# Edits to a nanobody designed against major sperm protein

The target is major sperm protein from Caenorhabditis.

Target sequence: MEKSEDGVKTVPLQQTVSDSQLSERADVDLSVDPEEALFPPVGAGKSDHMVVNYTKFRLALKAKCSNNGVFRVDPVFQIIEPNKCKNVTISRSPGGVIKKNDKVLLMYAPCDEKMTDVKAFFKELDLKSKDGQKYVKIPIGVESGQKKVNLDR

Starting nanobody, numbered sequentially along the chain: QVQLQESGGGLVQPGGSLRLSCAASGRTGTMYAASWFRQAPGKEREFVAVAKWSIGITFYADSVQGRFTVSRDDAKNTVYLQMNSLKPEDTAVYYCAIKFLYGGGRRLTYWGQGTQVTVSA

All structures and binding outcomes described here are computed rather than measured.

## 1. Variant K52S/G56W/R107K

The edits replace binder Lys52 and Gly56 in CDR2 and Arg107 in CDR3. Their contacts are unknown because the starting design cannot be placed reliably on the target. Binding after K52S/G56W/R107K is predicted to be weaker. The variant also lacks a dependable pose, so contacts offer no explanation, and the starting design remains the baseline.

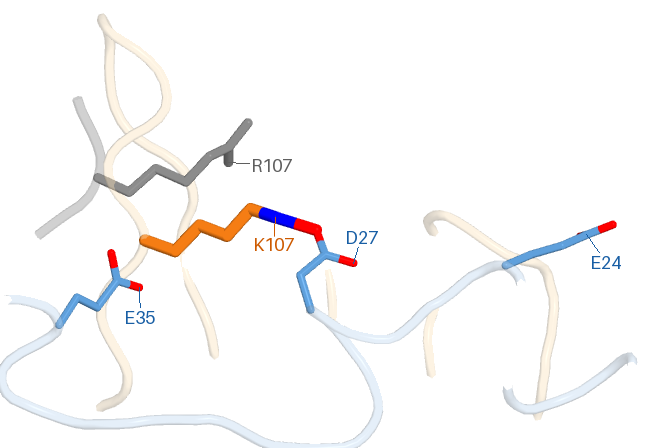
R107K with target Glu24, Asp27 and Glu35, showing the old side chain in gray, the new one in orange and target residues in blue. In every panel, a dashed line is a polar contact in that particular model; the text goes by what most predictions agree on, which may be fewer bonds.

## 2. Variant V50E/W53Y/I55T

Three hydrophobic CDR2 residues with no assignable contacts, Val50, Trp53 and Ile55, become more polar. With V50E/W53Y/I55T, predicted binding improves, and the variant becomes the baseline. A defined pose emerges in which binder Glu50 lies against target Tyr54 and hydrogen-bonds to it, while binder Tyr53 and Thr55 make no consistent contact. Glu50 is the likeliest contributor, since a valine side chain cannot form that bond, but this comparison does not isolate it.

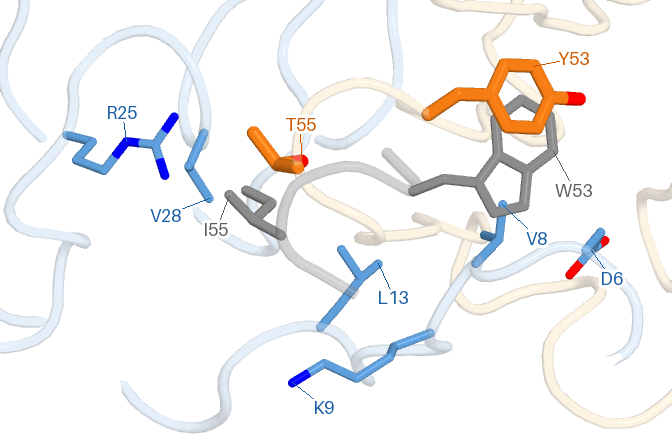
I55T and W53Y with target Asp6, Val8, Lys9, Leu13, Arg25 and Val28.

## 3. Variant G56I/F59W

In CDR2, Gly56 has no regular target partner, whereas Phe59 rests against target Val28 and Tyr54. There is reason to expect that G56I/F59W makes binding much weaker. The pose becomes uncertain, and the baseline is kept. A branched isoleucine may restrict a loop that relies on glycine's flexibility, or the larger indole may fit poorly in this background.

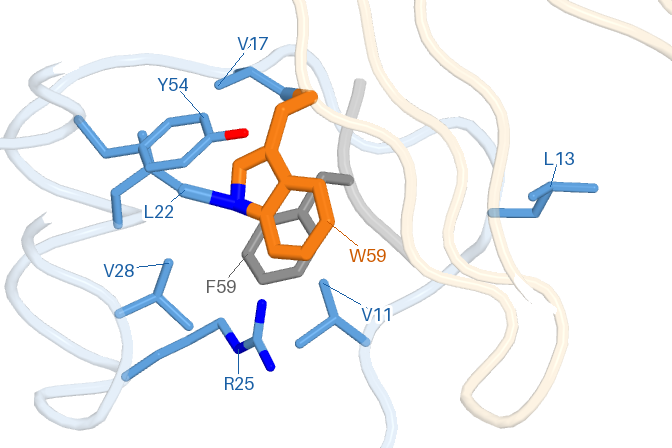
F59W with target residues including Arg25, Val28 and Tyr54.

## 4. Variant Y53K/R106P

Binder Tyr53 makes no lasting contact, and Arg106 in CDR3 only grazes target Ser144. The predicted consequence of Y53K/R106P is weakened binding. No reliable pose remains, and neither edit is retained. The sparse original contacts do not explain the loss, although proline could distort the CDR3 backbone.

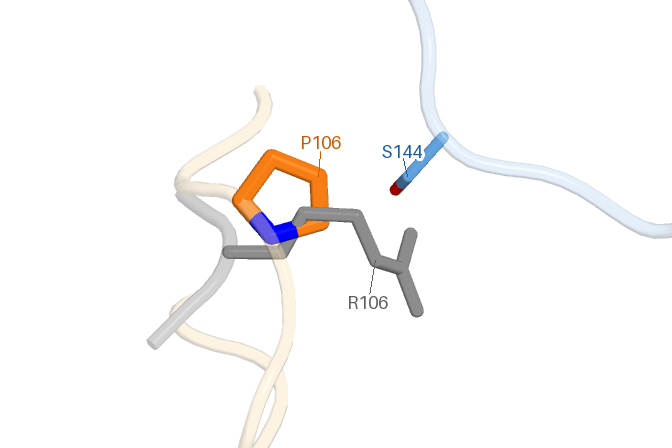
R106P, overlaid on the baseline pose, with target Ser144.

## 5. Variant K52E/T58W/F59L

In CDR2, Lys52 hydrogen-bonds to the backbone of target Asp27 and leans on target Tyr54. Binder Thr58 has no steady partner, and Phe59 contacts target Val28 and Tyr54. What this variant does to predicted binding, relative to the baseline, is reduce it sharply. The binder can no longer be placed with confidence, and the edits are dropped. Glutamate cannot replace lysine as a hydrogen-bond donor and may be repelled by target Asp27, though the lost ring at binder position 59 or the added bulk at 58 could also contribute.

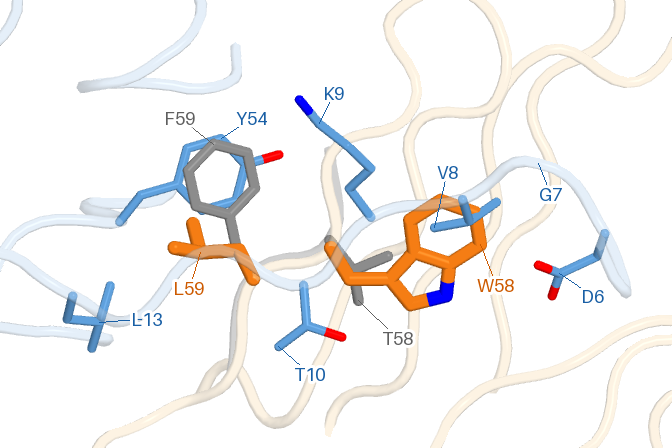
T58W and F59L, overlaid on the baseline pose, with target residues including Val8, Lys9, Leu13 and Tyr54.

## 6. Variant Y32N/F59R/T109H

Tyr32 in CDR1 brushes target Glu35, and Phe59 in CDR2 sits against target Val28 and Tyr54. Thr109 in CDR3 packs against target Asp33 and hydrogen-bonds to it. Binding after Y32N/F59R/T109H is predicted to be far weaker. The variant has no well-defined pose, and the baseline stands. Arginine puts a charge into a largely nonpolar contact, and histidine may not reproduce the geometry of threonine's hydroxyl, but the effects cannot be separated.

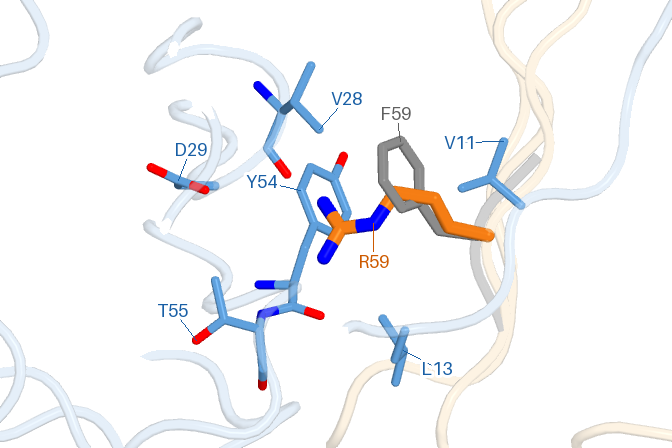
F59R, overlaid on the baseline pose, with target residues including Val28, Asp29 and Tyr54.

## 7. Variant G56Y/I57E

Neither Gly56 nor Ile57 in CDR2 touches the target consistently. With G56Y/I57E, modelled binding weakens greatly. The pose is unresolved, and both edits are discarded. No lost contact accounts for this result. Every replacement of Gly56 so far accompanies a decline, which suggests a role in loop shape, although other edits are always present.

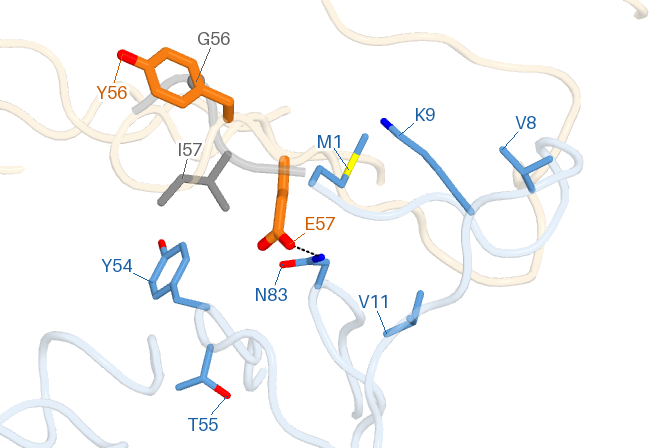
I57E and G56Y with target residues including Val8, Lys9, Tyr54 and Asn83.

## 8. Variant Y53N/F59Y/R106F

Binder Tyr53 has no regular partner, Phe59 meets target Val28 and Tyr54, and binder Arg106 lightly touches target Ser144. There is reason to expect that Y53N/F59Y/R106F makes binding weaker. No trustworthy placement is found, and the baseline is unchanged. Tyrosine keeps the ring at position 59, so the cause could lie in its added hydroxyl or in either of the less conservative edits.

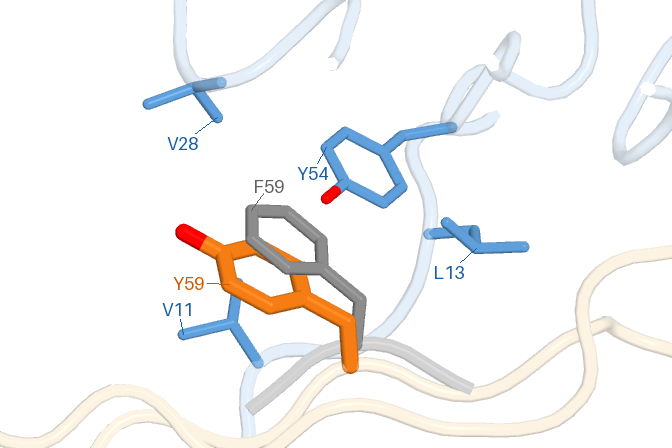
F59Y, overlaid on the baseline pose, with target Val11, Leu13, Val28 and Tyr54.

## 9. Variant R107K

Arg107 in CDR3 forms a salt bridge with target Glu35, and lysine keeps the positive charge on a smaller group. The predicted consequence of R107K is strengthened binding, and the edit joins the baseline. The pose shifts, leaving binder Lys107 in only marginal contact with Glu35. This diminished contact does not explain the gain, which may come from the repositioning. The same edit is part of the decline in variant 1, where both its background and its companion edits differ.

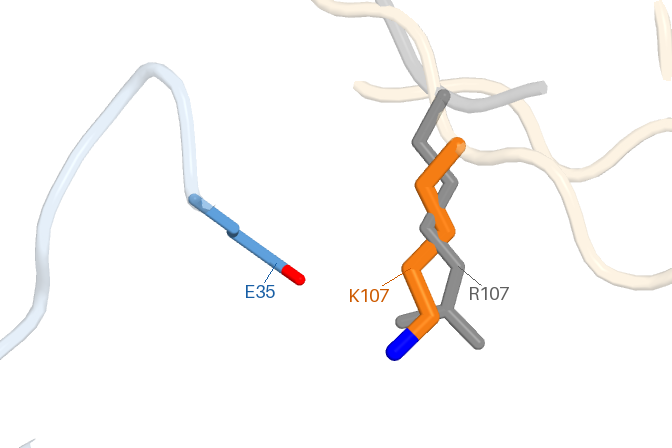
R107K with target Glu35.

## 10. Variant E50V/K107R

Both edits restore starting residues. Binder Glu50 contacts and hydrogen-bonds to target Tyr54, while binder Lys107 just reaches target Glu35. What E50V/K107R does to predicted binding is reduce it severely. The defined pose disappears, and the baseline is retained. This sequence differs from variant 2, which has a defined pose, only at position 50. Glu50 therefore appears to help seat the binder, plausibly through its carboxylate.

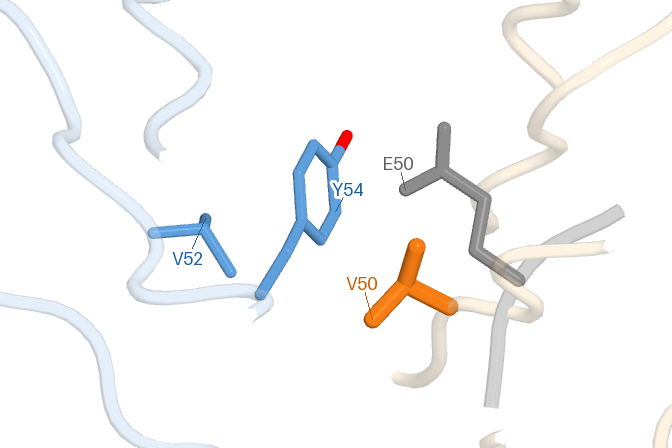
E50V with target Val52 and Tyr54.

## 11. Variant R27L/M31L/F59W

Arg27 and Met31 in CDR1 make no persistent contact, and Phe59 in CDR2 still lies on target Val28 and Tyr54. Binding after R27L/M31L/F59W is predicted to be stronger, and all three edits carry forward.

The binder moves, bringing Trp59 against target Arg25 and Ala26. In the framework, Glu44 now packs against target Lys86, and Arg45 meets target Cys85 with a hydrogen bond between their backbones. Binder Phe47 leaves target Val52, binder Glu50 loses its hydrogen bond to target Tyr54, and binder Asp62 loses a backbone hydrogen bond with target Asn83. The new pairing with a target strand may outweigh these losses. Trp59 is thus tolerated here, suggesting that variant 3 suffers from G56I or from its different background.

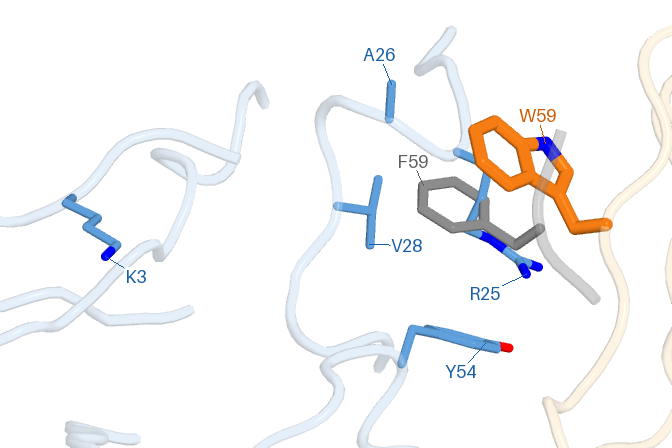
F59W with target Lys3, Arg25, Ala26, Val28 and Tyr54.

## 12. Variant G103W/G105S/K107L

In CDR3, Gly103 and Gly105 have no steady contacts, while Lys107 now lies against target Glu35 and forms a salt bridge with it. With G103W/G105S/K107L, predicted binding weakens markedly. The variant has no dependable pose and is set aside. Leucine cannot pair with the carboxylate, and replacing two glycines may also disturb the loop.

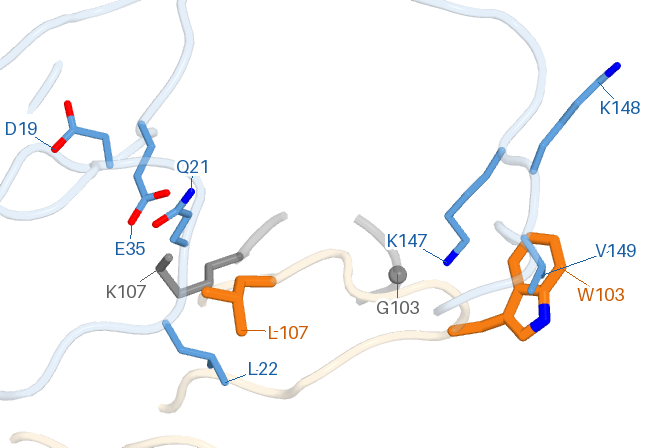
K107L and G103W, overlaid on the baseline pose, with target residues including Leu22, Glu35 and Val149.

## 13. Variant A33T/W59Y

Ala33 in CDR1 has no consistent partner, and Trp59 in CDR2 contacts target Arg25 and Ala26. There is reason to expect that A33T/W59Y makes binding stronger, and the variant becomes the baseline. The pose adjusts again, with binder Tyr59 resting on target Arg25 and binder Thr33 making no stable contact. The smaller, polar ring may suit this arginine, a partner that position 59 lacks in the baseline for variant 8. An indirect effect of Thr33 is also possible.

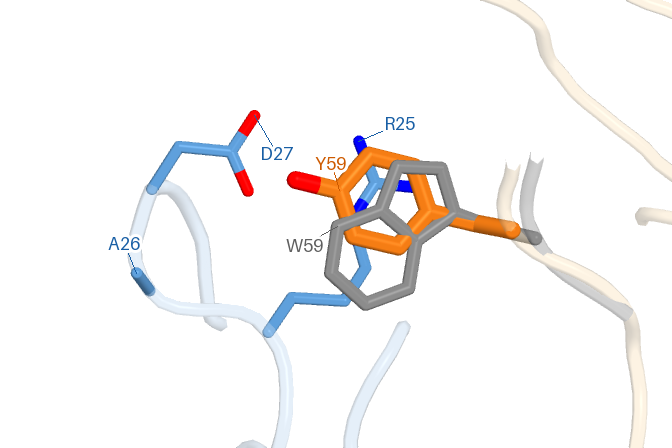
W59Y with target Arg25, Ala26 and Asp27.

## 14. Variant T109S

Binder Thr109 both packs against and hydrogen-bonds to target Asp33. The computed consequence of T109S is essentially preserved binding, and the baseline keeps threonine. In a shifted pose, Ser109 retains the hydrogen bond without the packing, suggesting that the hydroxyl matters more than the methyl group.

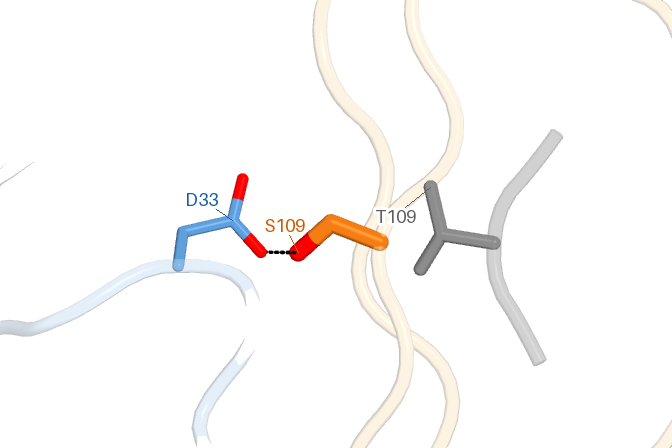
T109S with target Asp33.

## 15. Variant K99R

Lys99 in CDR3 makes only glancing contact with target Asp33 and Glu35. What K99R does to predicted binding, relative to the baseline, is reduce it drastically. No reliable pose survives, and lysine stays. Such light contacts do not explain so large a loss. Because charge is conserved, the bulkier guanidinium group may fit poorly at the base of the loop.

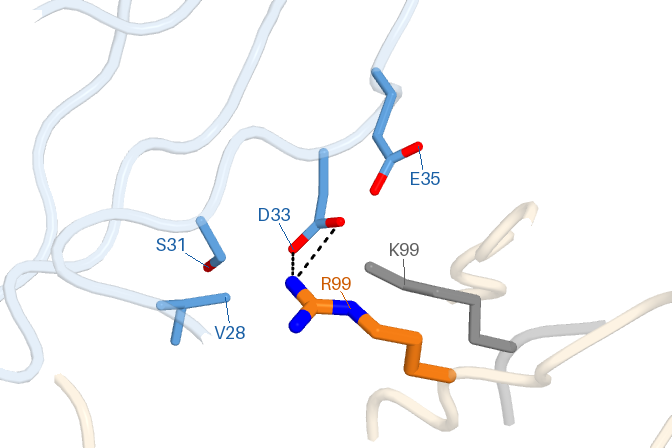
K99R with target Val28, Ser31, Asp33 and Glu35.

## The best design and what the predictions favor

Variant 13 is the best overall and is predicted to bind far better than the start. It carries R27L/M31L/A33T/V50E/W53Y/I55T/F59Y/R107K.

Final sequence: QVQLQESGGGLVQPGGSLRLSCAASGLTGTLYTASWFRQAPGKEREFVAEAKYSTGITYYADSVQGRFTVSRDDAKNTVYLQMNSLKPEDTAVYYCAIKFLYGGGRKLTYWGQGTQVTVSA

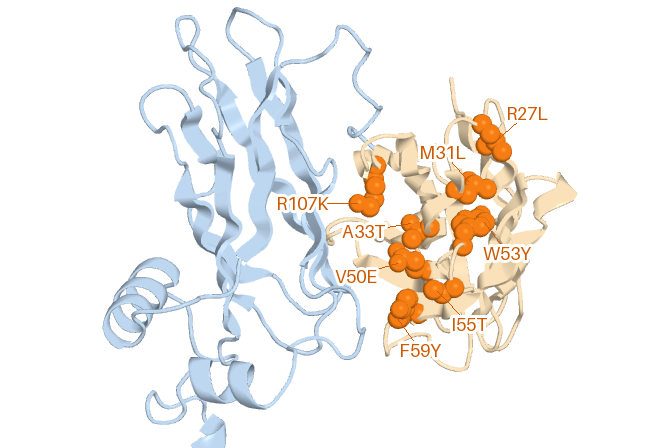
The final complex, with the target in pale blue, the binder in pale orange and side chains that differ from the start as orange spheres.

In this confidently modelled interface, the binder's framework covers the target's strands. Its Phe37 meets target Met50, Val52 and Cys85, its Trp111 meets Met50, and its Phe47 meets Tyr54 and Asn83. Binder Arg45 and Phe47 form backbone hydrogen bonds with target Cys85 and Asn83, while binder Glu44 and Glu46 pair with target Lys86 and Lys84. These framework positions are never edited, so the case for their aromatic and acidic side chains rests on the structure alone.

In the loops, the predictions favor complementary charges: binder Glu50 for target Arg25 (despite nearby target Asp27), binder Lys52 for Asp27, and binder Lys107 for target Glu35. They also favor a small hydroxyl side chain at 109 for target Asp33 and an aromatic ring at 59 against Arg25, with the choice of ring apparently depending on context.

The predictions disfavor valine at binder position 50 and arginine in place of lysine at 99 or 107. On the less certain evidence of combined edits, they also argue against removing the positive charge at 52 or 107, placing proline at 106, or replacing the binder's glycines at 56, 103 and 105.